Engineer: A tyrosine on one of the target's helices lies beside an arginine and two glutamates, facing both antibody chains. The target is a YbjN domain-containing protein from Terriglobia: MMHTFTPTLAQIEAVLAGNGFEVVEQNESVLQFKEPDTGLTGRAVLEGNILYCTITCLTLPASAVTADLTRRMLDSDNGISTSSFQLYDNNGTVAVALNNFCVLQNMGPEDESDILSCLSFLLADVYEARELLSDVAGRATA

The starting antibody Fv is: VH: QVQLQQSDAELVKPGASVKISCKASGYTQVDLFNHWVKQKPEQGLEWIGYIIPQKGTTKYNEKFKGKATLTADKSSSTAYMQLNSLTSEDSAVYFCKMMANEYWGQGTTLTVSS VL: DIVMTQSQKFMSTSLGNRVSVTCKASQNVEDSLAWFQQKPGQSPKTLIYSAPYRASGVPDRFTGSGSGTDFTLTINNVQSEDLAEYFCQQHFFVPKTFGGGTKLEIK

Predicted complex (target, then binder):
């Protein structure tokens, strides 16, 4: 039986921490991270050899999440092509997040580059999302 | 830690172009955002834009579209900013800064003088 | 563009005192506000990111506070090496924009 390589959460944590991210293990499969230049926070979830990354763009009151807003998130020409939107409800507020993933091989330099590029595209898309949703951005719940 | 080394100061004539480099070193090669900032004593700090080296994806402050062009060479871990059609208003110190890096490059002084 | 206003261009204080540098955004930027220190003849250095979080190696006497539109950098127990210019920057919207700076003079 051929030996298969499976990345570990510790290896992912080392890549993120070594590149300046603040990282905390939330459980055996999940890292919480913060990008210190922007203060943006997210989660990296390792499932087998696939790393799923999520970064929260902004938080809205639930009343601000209208049909028009959700259409803009889905429009094919909205400027967001490498990530996907998800909405997370929390007691009258909604976190608007962007998701992406990368497939890992052996945790060599190519995988490290892929992880960092995935995060870079997510972070760039946060700016595009904030611009796209600028009419409701910065509205906090009362 | 990542260290950012910028190219040397430049003295150039109006109408010329200049290309400023920013080389990352100190650990494994990274494909993180590279941001550029202009500083003039009387006008403060202005954000120019960023580049993501993996695809060459760029975003510019509207003020600098046509003035600045950002590129990157992933194999050498070096980002570049070209400034075109130079005038005395372009005389400034230019800094690079990488995402997740708490320090800026040392700055490159550009003097545009006839 | 988001205008960042530092109403105090110059501040003067004595060693050991507490000083507060303020920054006001023209619209809500949540907590996406950073503070930079620039000593004479040097590059800027990040002090605070995301409003309250100190960058690595920054002394505890530097603290950031505020959210939305009103932000404060507080320097407790001012030391002679704190002679510098202090800039705020919002990074919630593009283009990122900076305050005009506050020069701290120590008597």

Analyst: Numbering runs sequentially along each chain. All structures and outcomes here come from computation, not measurement.

Engineer: What about isoleucine in place of heavy-chain Tyr27, with glutamate in place of heavy-chain Leu32?

Analyst: This variant is predicted to bind far worse than the starting design, our first reference. Tyr27 hydrogen-bonds to target Asn19, and Leu32 rests against target Leu116. The variant has no reliable pose, but losing a hydroxyl and putting charge beside a leucine could both cost.

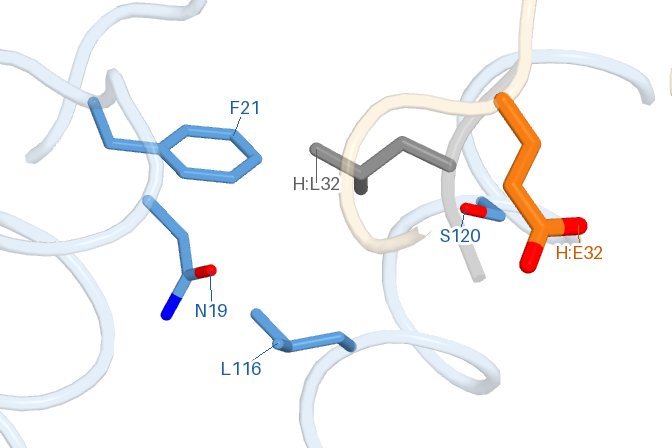
Glutamate replaces heavy-chain Leu32 near target Asn19 and Leu116, with the old side chain gray, the new orange and target residues blue. Here and below, any dashes link polar atoms that lie close in one sampled model; some don't hold up in repeat predictions, and the text doesn't count them.

Engineer: And phenylalanine in place of light-chain Tyr49, with lysine in place of light-chain Phe93?

Analyst: The pair is expected to reduce affinity sharply. Framework residue Tyr49 hydrogen-bonds to target Glu22, which phenylalanine's side chain cannot do, and Phe93 touches target Ala137. The new pose is too uncertain to apportion blame.

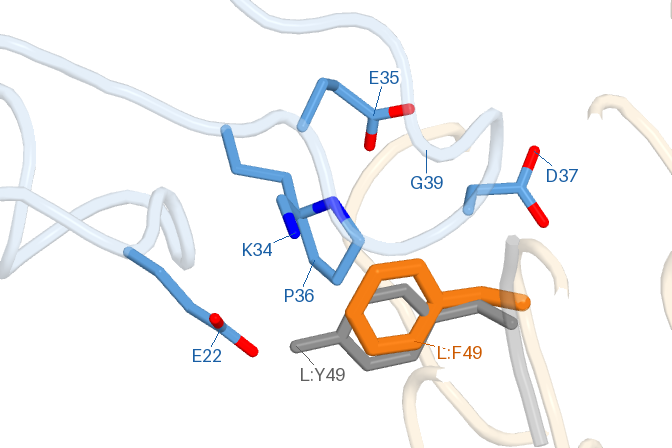
Phenylalanine replaces light-chain Tyr49 near target Glu22 and Pro36.

Engineer: Suppose the light chain takes phenylalanine in place of Tyr49, tyrosine in place of His91 and arginine in place of Lys96.

Analyst: That is expected to hurt badly, again leaving no trustworthy pose. In the reference, His91 hydrogen-bonds to target Thr38's backbone and Lys96 forms a salt bridge with target Asp37. Arginine keeps the charge, but two larger side chains may crowd this target loop.

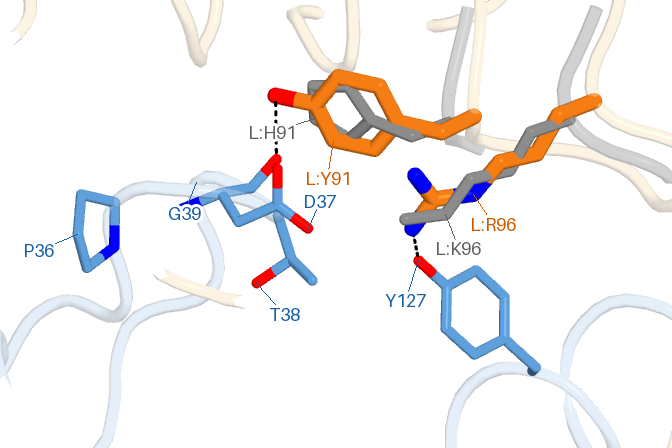
Tyrosine and arginine replace light-chain His91 and Lys96 near target Asp37 and Thr38.

Engineer: What of leucine in place of heavy-chain Asp31, with proline in place of light-chain Phe92?

Analyst: Predicted binding is much worse. Asp31 hydrogen-bonds to target Ser113, while Phe92 lies against target Arg130 and bonds to it through the backbone. Proline might distort that loop, though no dependable pose emerges to show it.

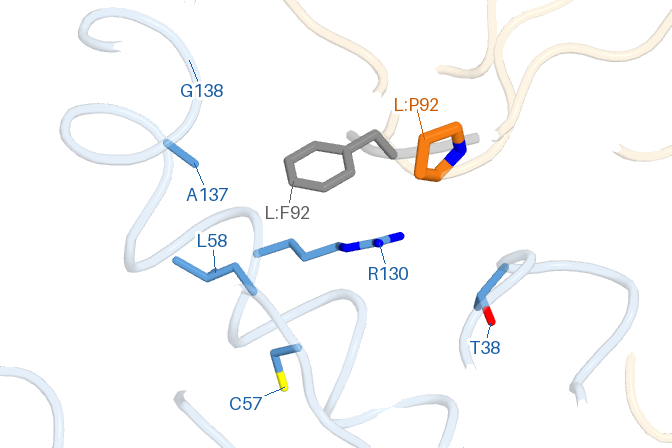
Proline replaces light-chain Phe92 near target Leu58 and Arg130.

Engineer: How about isoleucine in place of light-chain Phe93 and phenylalanine in place of light-chain Lys96?

Analyst: These are expected to enhance affinity, and the variant becomes the reference. Ile93 only grazes target Ala137, where Phe93 packed. Phe96 gives up the Asp37 salt bridge to meet Tyr127, that helical tyrosine of the target. Contact between the rings may outweigh the lost charge pair.

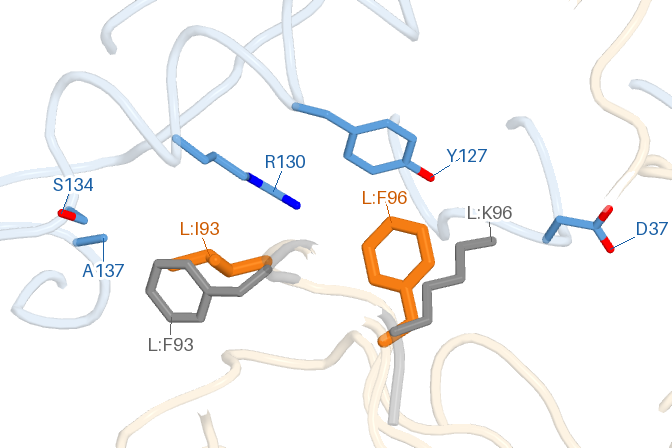
Isoleucine and phenylalanine replace light-chain Phe93 and Lys96 near target Asp37, Tyr127 and Ala137.

Engineer: And leucine in place of heavy-chain Gln54, with proline in place of light-chain Val94?

Analyst: Together they are expected to help, and both carry forward. Position 54 trades hydrogen bonds with target Ser113 and Ser117 for contact with target Leu116. Pro94 settles against target Tyr127 and Glu131, whereas valine just brushed Glu131. Both plausibly bury more nonpolar surface.

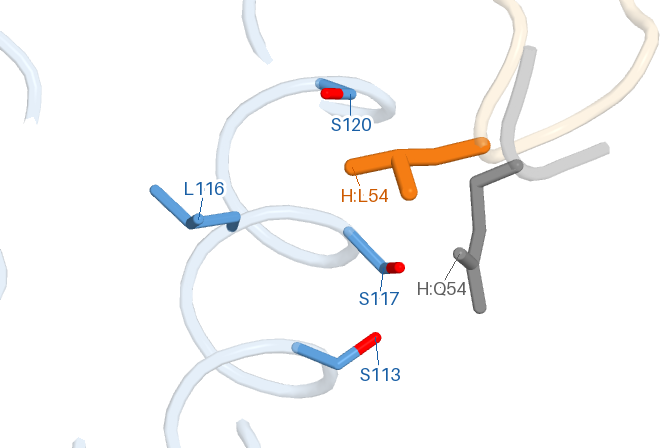
Leucine replaces heavy-chain Gln54 near target Ser113, Leu116 and Ser117.

Engineer: What about tryptophan in place of heavy-chain Tyr50 and isoleucine in place of light-chain Phe92?

Analyst: This variant is predicted to bind much worse. Tryptophan still touches target Tyr127, but Ile92 loses phenylalanine's contact with target Leu58 and its backbone bond to target Arg130. Light-chain Glu30 also loses a salt bridge to Arg130. Isoleucine may lack reach, though tryptophan's bulk could matter too.

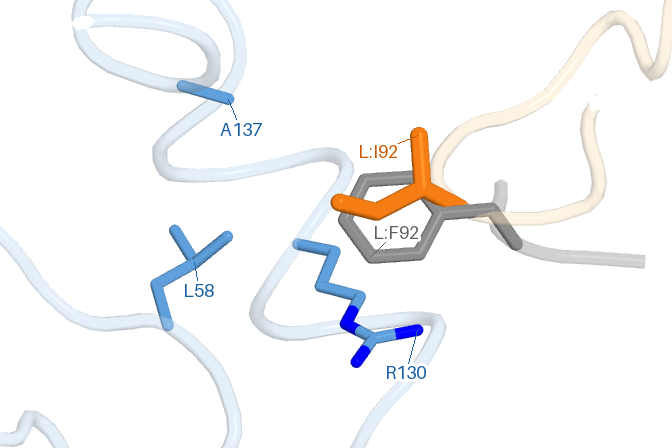
Isoleucine replaces light-chain Phe92 near target Leu58 and Arg130.

Engineer: Take isoleucine in place of heavy-chain Leu32, aspartate in place of heavy-chain Phe33 and glycine in place of light-chain Glu30.

Analyst: The trio is expected to reduce affinity greatly, with no credible pose. In the reference, Leu32 touches target Phe21, Phe33 covers target Leu123 and Tyr127, and Glu30 pairs with target Arg130. Aspartate probably suits that hydrophobic patch poorly, and glycine cannot form a salt bridge.

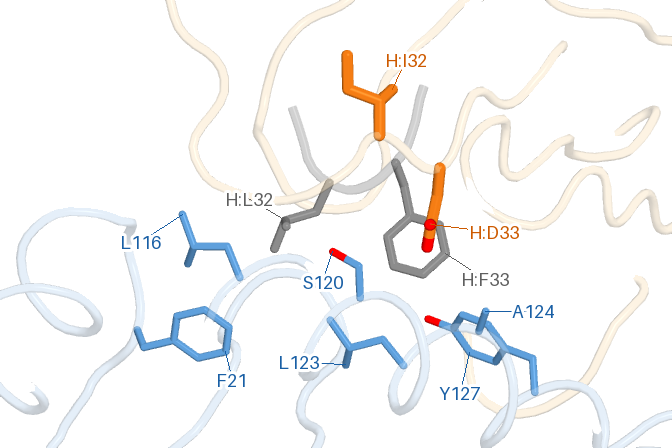
Isoleucine and aspartate replace heavy-chain Leu32 and Phe33 near target Phe21, Leu123 and Tyr127.

Engineer: And leucine in place of heavy-chain Lys59, with threonine in place of light-chain Ser32?

Analyst: They are expected to hurt considerably. Lys59 forms salt bridges with target Glu128 and Glu131, which leucine hardly reaches. Threonine, like serine, only skims target Thr38, so the lost charge pairing seems the likelier cause.

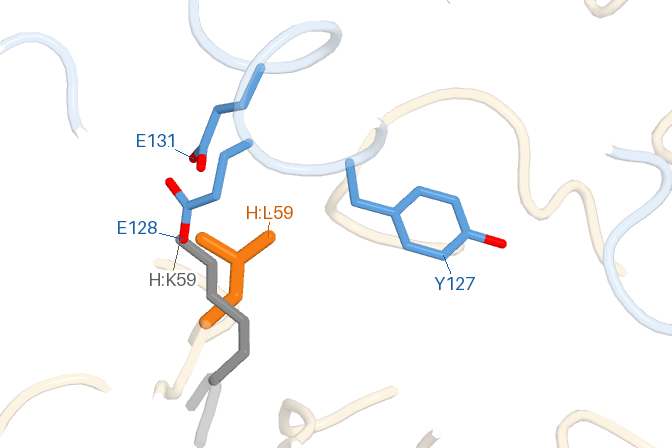
Leucine replaces heavy-chain Lys59 near target Glu128 and Glu131.

Engineer: What of histidine in place of heavy-chain Val30 and tyrosine in place of light-chain Phe96?

Analyst: The variant is predicted to bind worse. His30 loses valine's packing against target Leu116, and Tyr96 scarcely meets target Tyr127. The pose shifts, and heavy-chain Tyr50 leaves Tyr127 too. Perhaps the added hydroxyl or the histidine ring fits poorly.

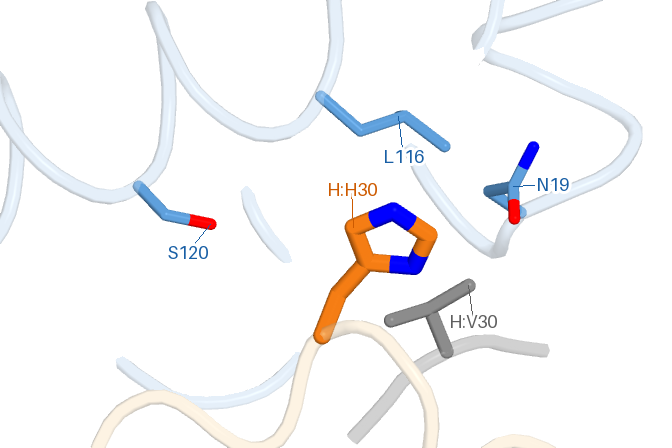
Histidine replaces heavy-chain Val30 near target Asn19 and Leu116.

Engineer: How about phenylalanine in place of light-chain Tyr53 and isoleucine in place of light-chain Phe96?

Analyst: These are expected to reduce affinity. Phe53 still rests on target Lys34 but loses the hydrogen bond to it, and Ile96 makes little contact with target Tyr127. That suggests position 96 prefers a plain aromatic ring, though no variant changes it alone.

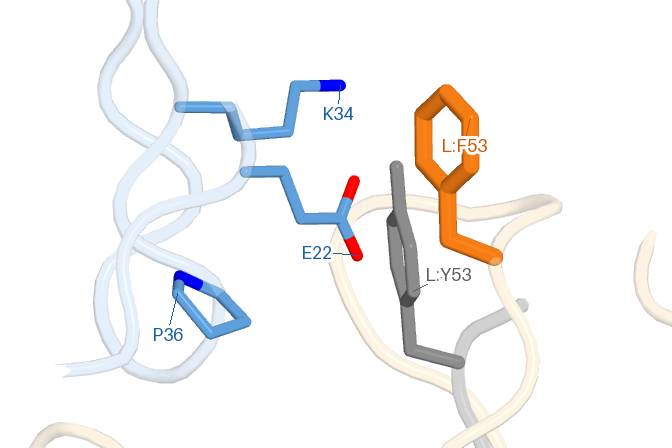
Phenylalanine replaces light-chain Tyr53 near target Lys34.

Engineer: Consider leucine in place of heavy-chain Tyr50, histidine in place of light-chain Tyr49 and alanine in place of light-chain Phe92.

Analyst: A large drop in affinity is predicted, and the pose is unresolved. The original rings touch target Tyr127, Pro36, and Leu58 with Arg130, respectively. Shrinking all three probably strips away too much packing.

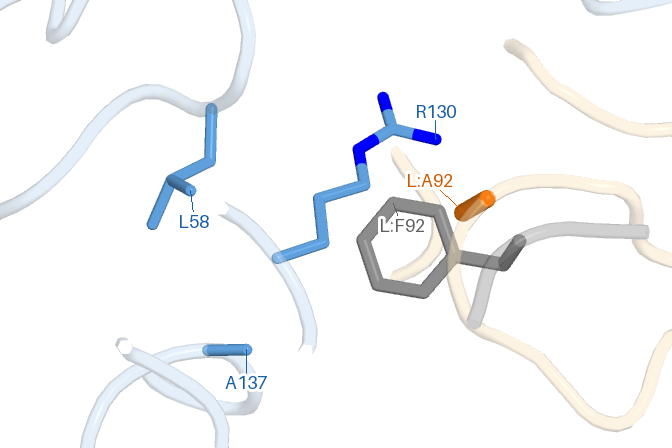
Alanine replaces light-chain Phe92 near target Leu58 and Arg130.

Engineer: And isoleucine in place of heavy-chain Asp31, serine in place of heavy-chain Lys55 and glutamine in place of light-chain Ala55?

Analyst: This combination is expected to help and becomes the reference. Ser55 touches target Phe121 as lysine did, while the other two positions have no consistent contact before or after. Heavy-chain Ile52 gains contact with target Ser120, but the Glu30 salt bridge disappears. The contacts leave the gain unexplained.

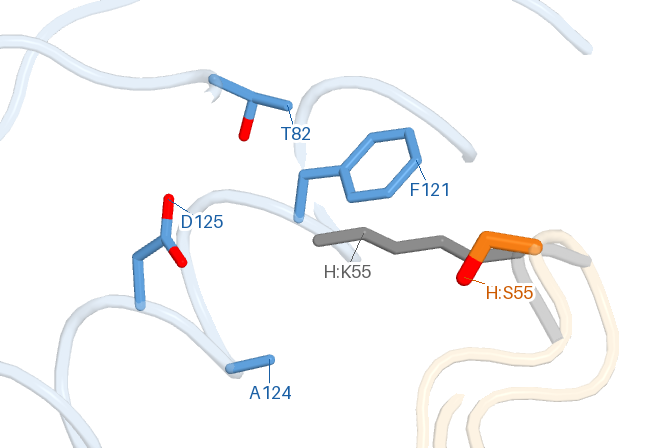
Serine replaces heavy-chain Lys55 near target Phe121 and Ala124.

Engineer: What about lysine in place of heavy-chain Val30, leucine in place of heavy-chain Met99 and arginine in place of light-chain Phe92?

Analyst: The variant is predicted to bind better, so all three stay. Lys30 keeps contact with target Leu116 but lets go of Asn19. Leu99 bonds to target Asp37 through its backbone, where methionine packed. Arg92 gives up target Leu58 but hydrogen-bonds to target Cys57's backbone and keeps its hold on Arg130, despite their like charges. Heavy-chain Ile31 now nestles against target Phe21, Leu116 and Leu119. Any of these could contribute.

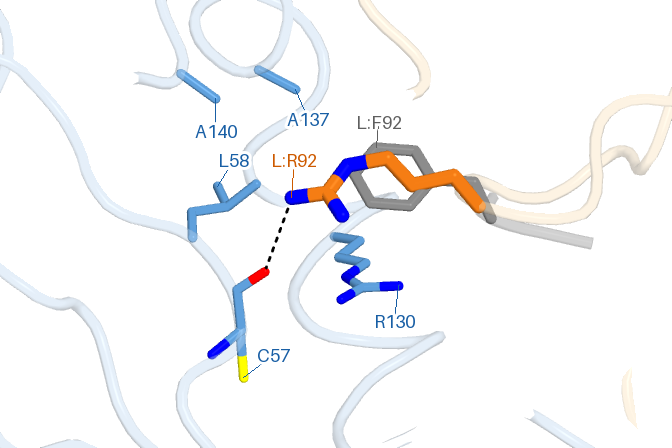
Arginine replaces light-chain Phe92 near target Cys57, Leu58 and Arg130.

Engineer: Which design is best overall?

Analyst: That last variant, predicted to bind far better than the start, with a confidently modelled interface: VH: QVQLQQSDAELVKPGASVKISCKASGYTQKILFNHWVKQKPEQGLEWIGYIIPLSGTTKYNEKFKGKATLTADKSSSTAYMQLNSLTSEDSAVYFCKMLANEYWGQGTTLTVSS VL: DIVMTQSQKFMSTSLGNRVSVTCKASQNVEDSLAWFQQKPGQSPKTLIYSAPYRQSGVPDRFTGSGSGTDFTLTINNVQSEDLAEYFCQQHRIPPFTFGGGTKLEIK

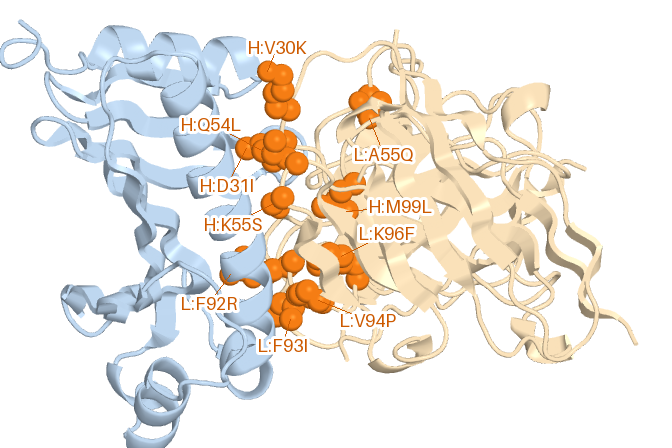
The final complex shows the target in pale blue, the binder in pale orange and side chains differing from the start as orange spheres.

Engineer: So what does this target want?

Analyst: The predictions favor rings around target Tyr127: heavy-chain Phe33 and Tyr50, and light-chain Pro94 and Phe96. The hydrophobic patch around target Leu116 suits aliphatic side chains such as heavy-chain Ile31 and Leu54. Target Glu128 and Glu131 favor a positive partner, heavy-chain Lys59, while target Asp37 is held by backbone bonds from heavy-chain Leu99 and Ala100. Light-chain position 92 seems to need a large side chain, phenylalanine or arginine, alongside target Arg130.

Since substitutions always come in groups, individual preferences remain inferences. The predictions argue against acids at heavy-chain 32 and 33, smaller residues at light-chain 92, tyrosine or isoleucine at light-chain 96, and replacing light-chain Tyr49 or heavy-chain Tyr50 and Lys59.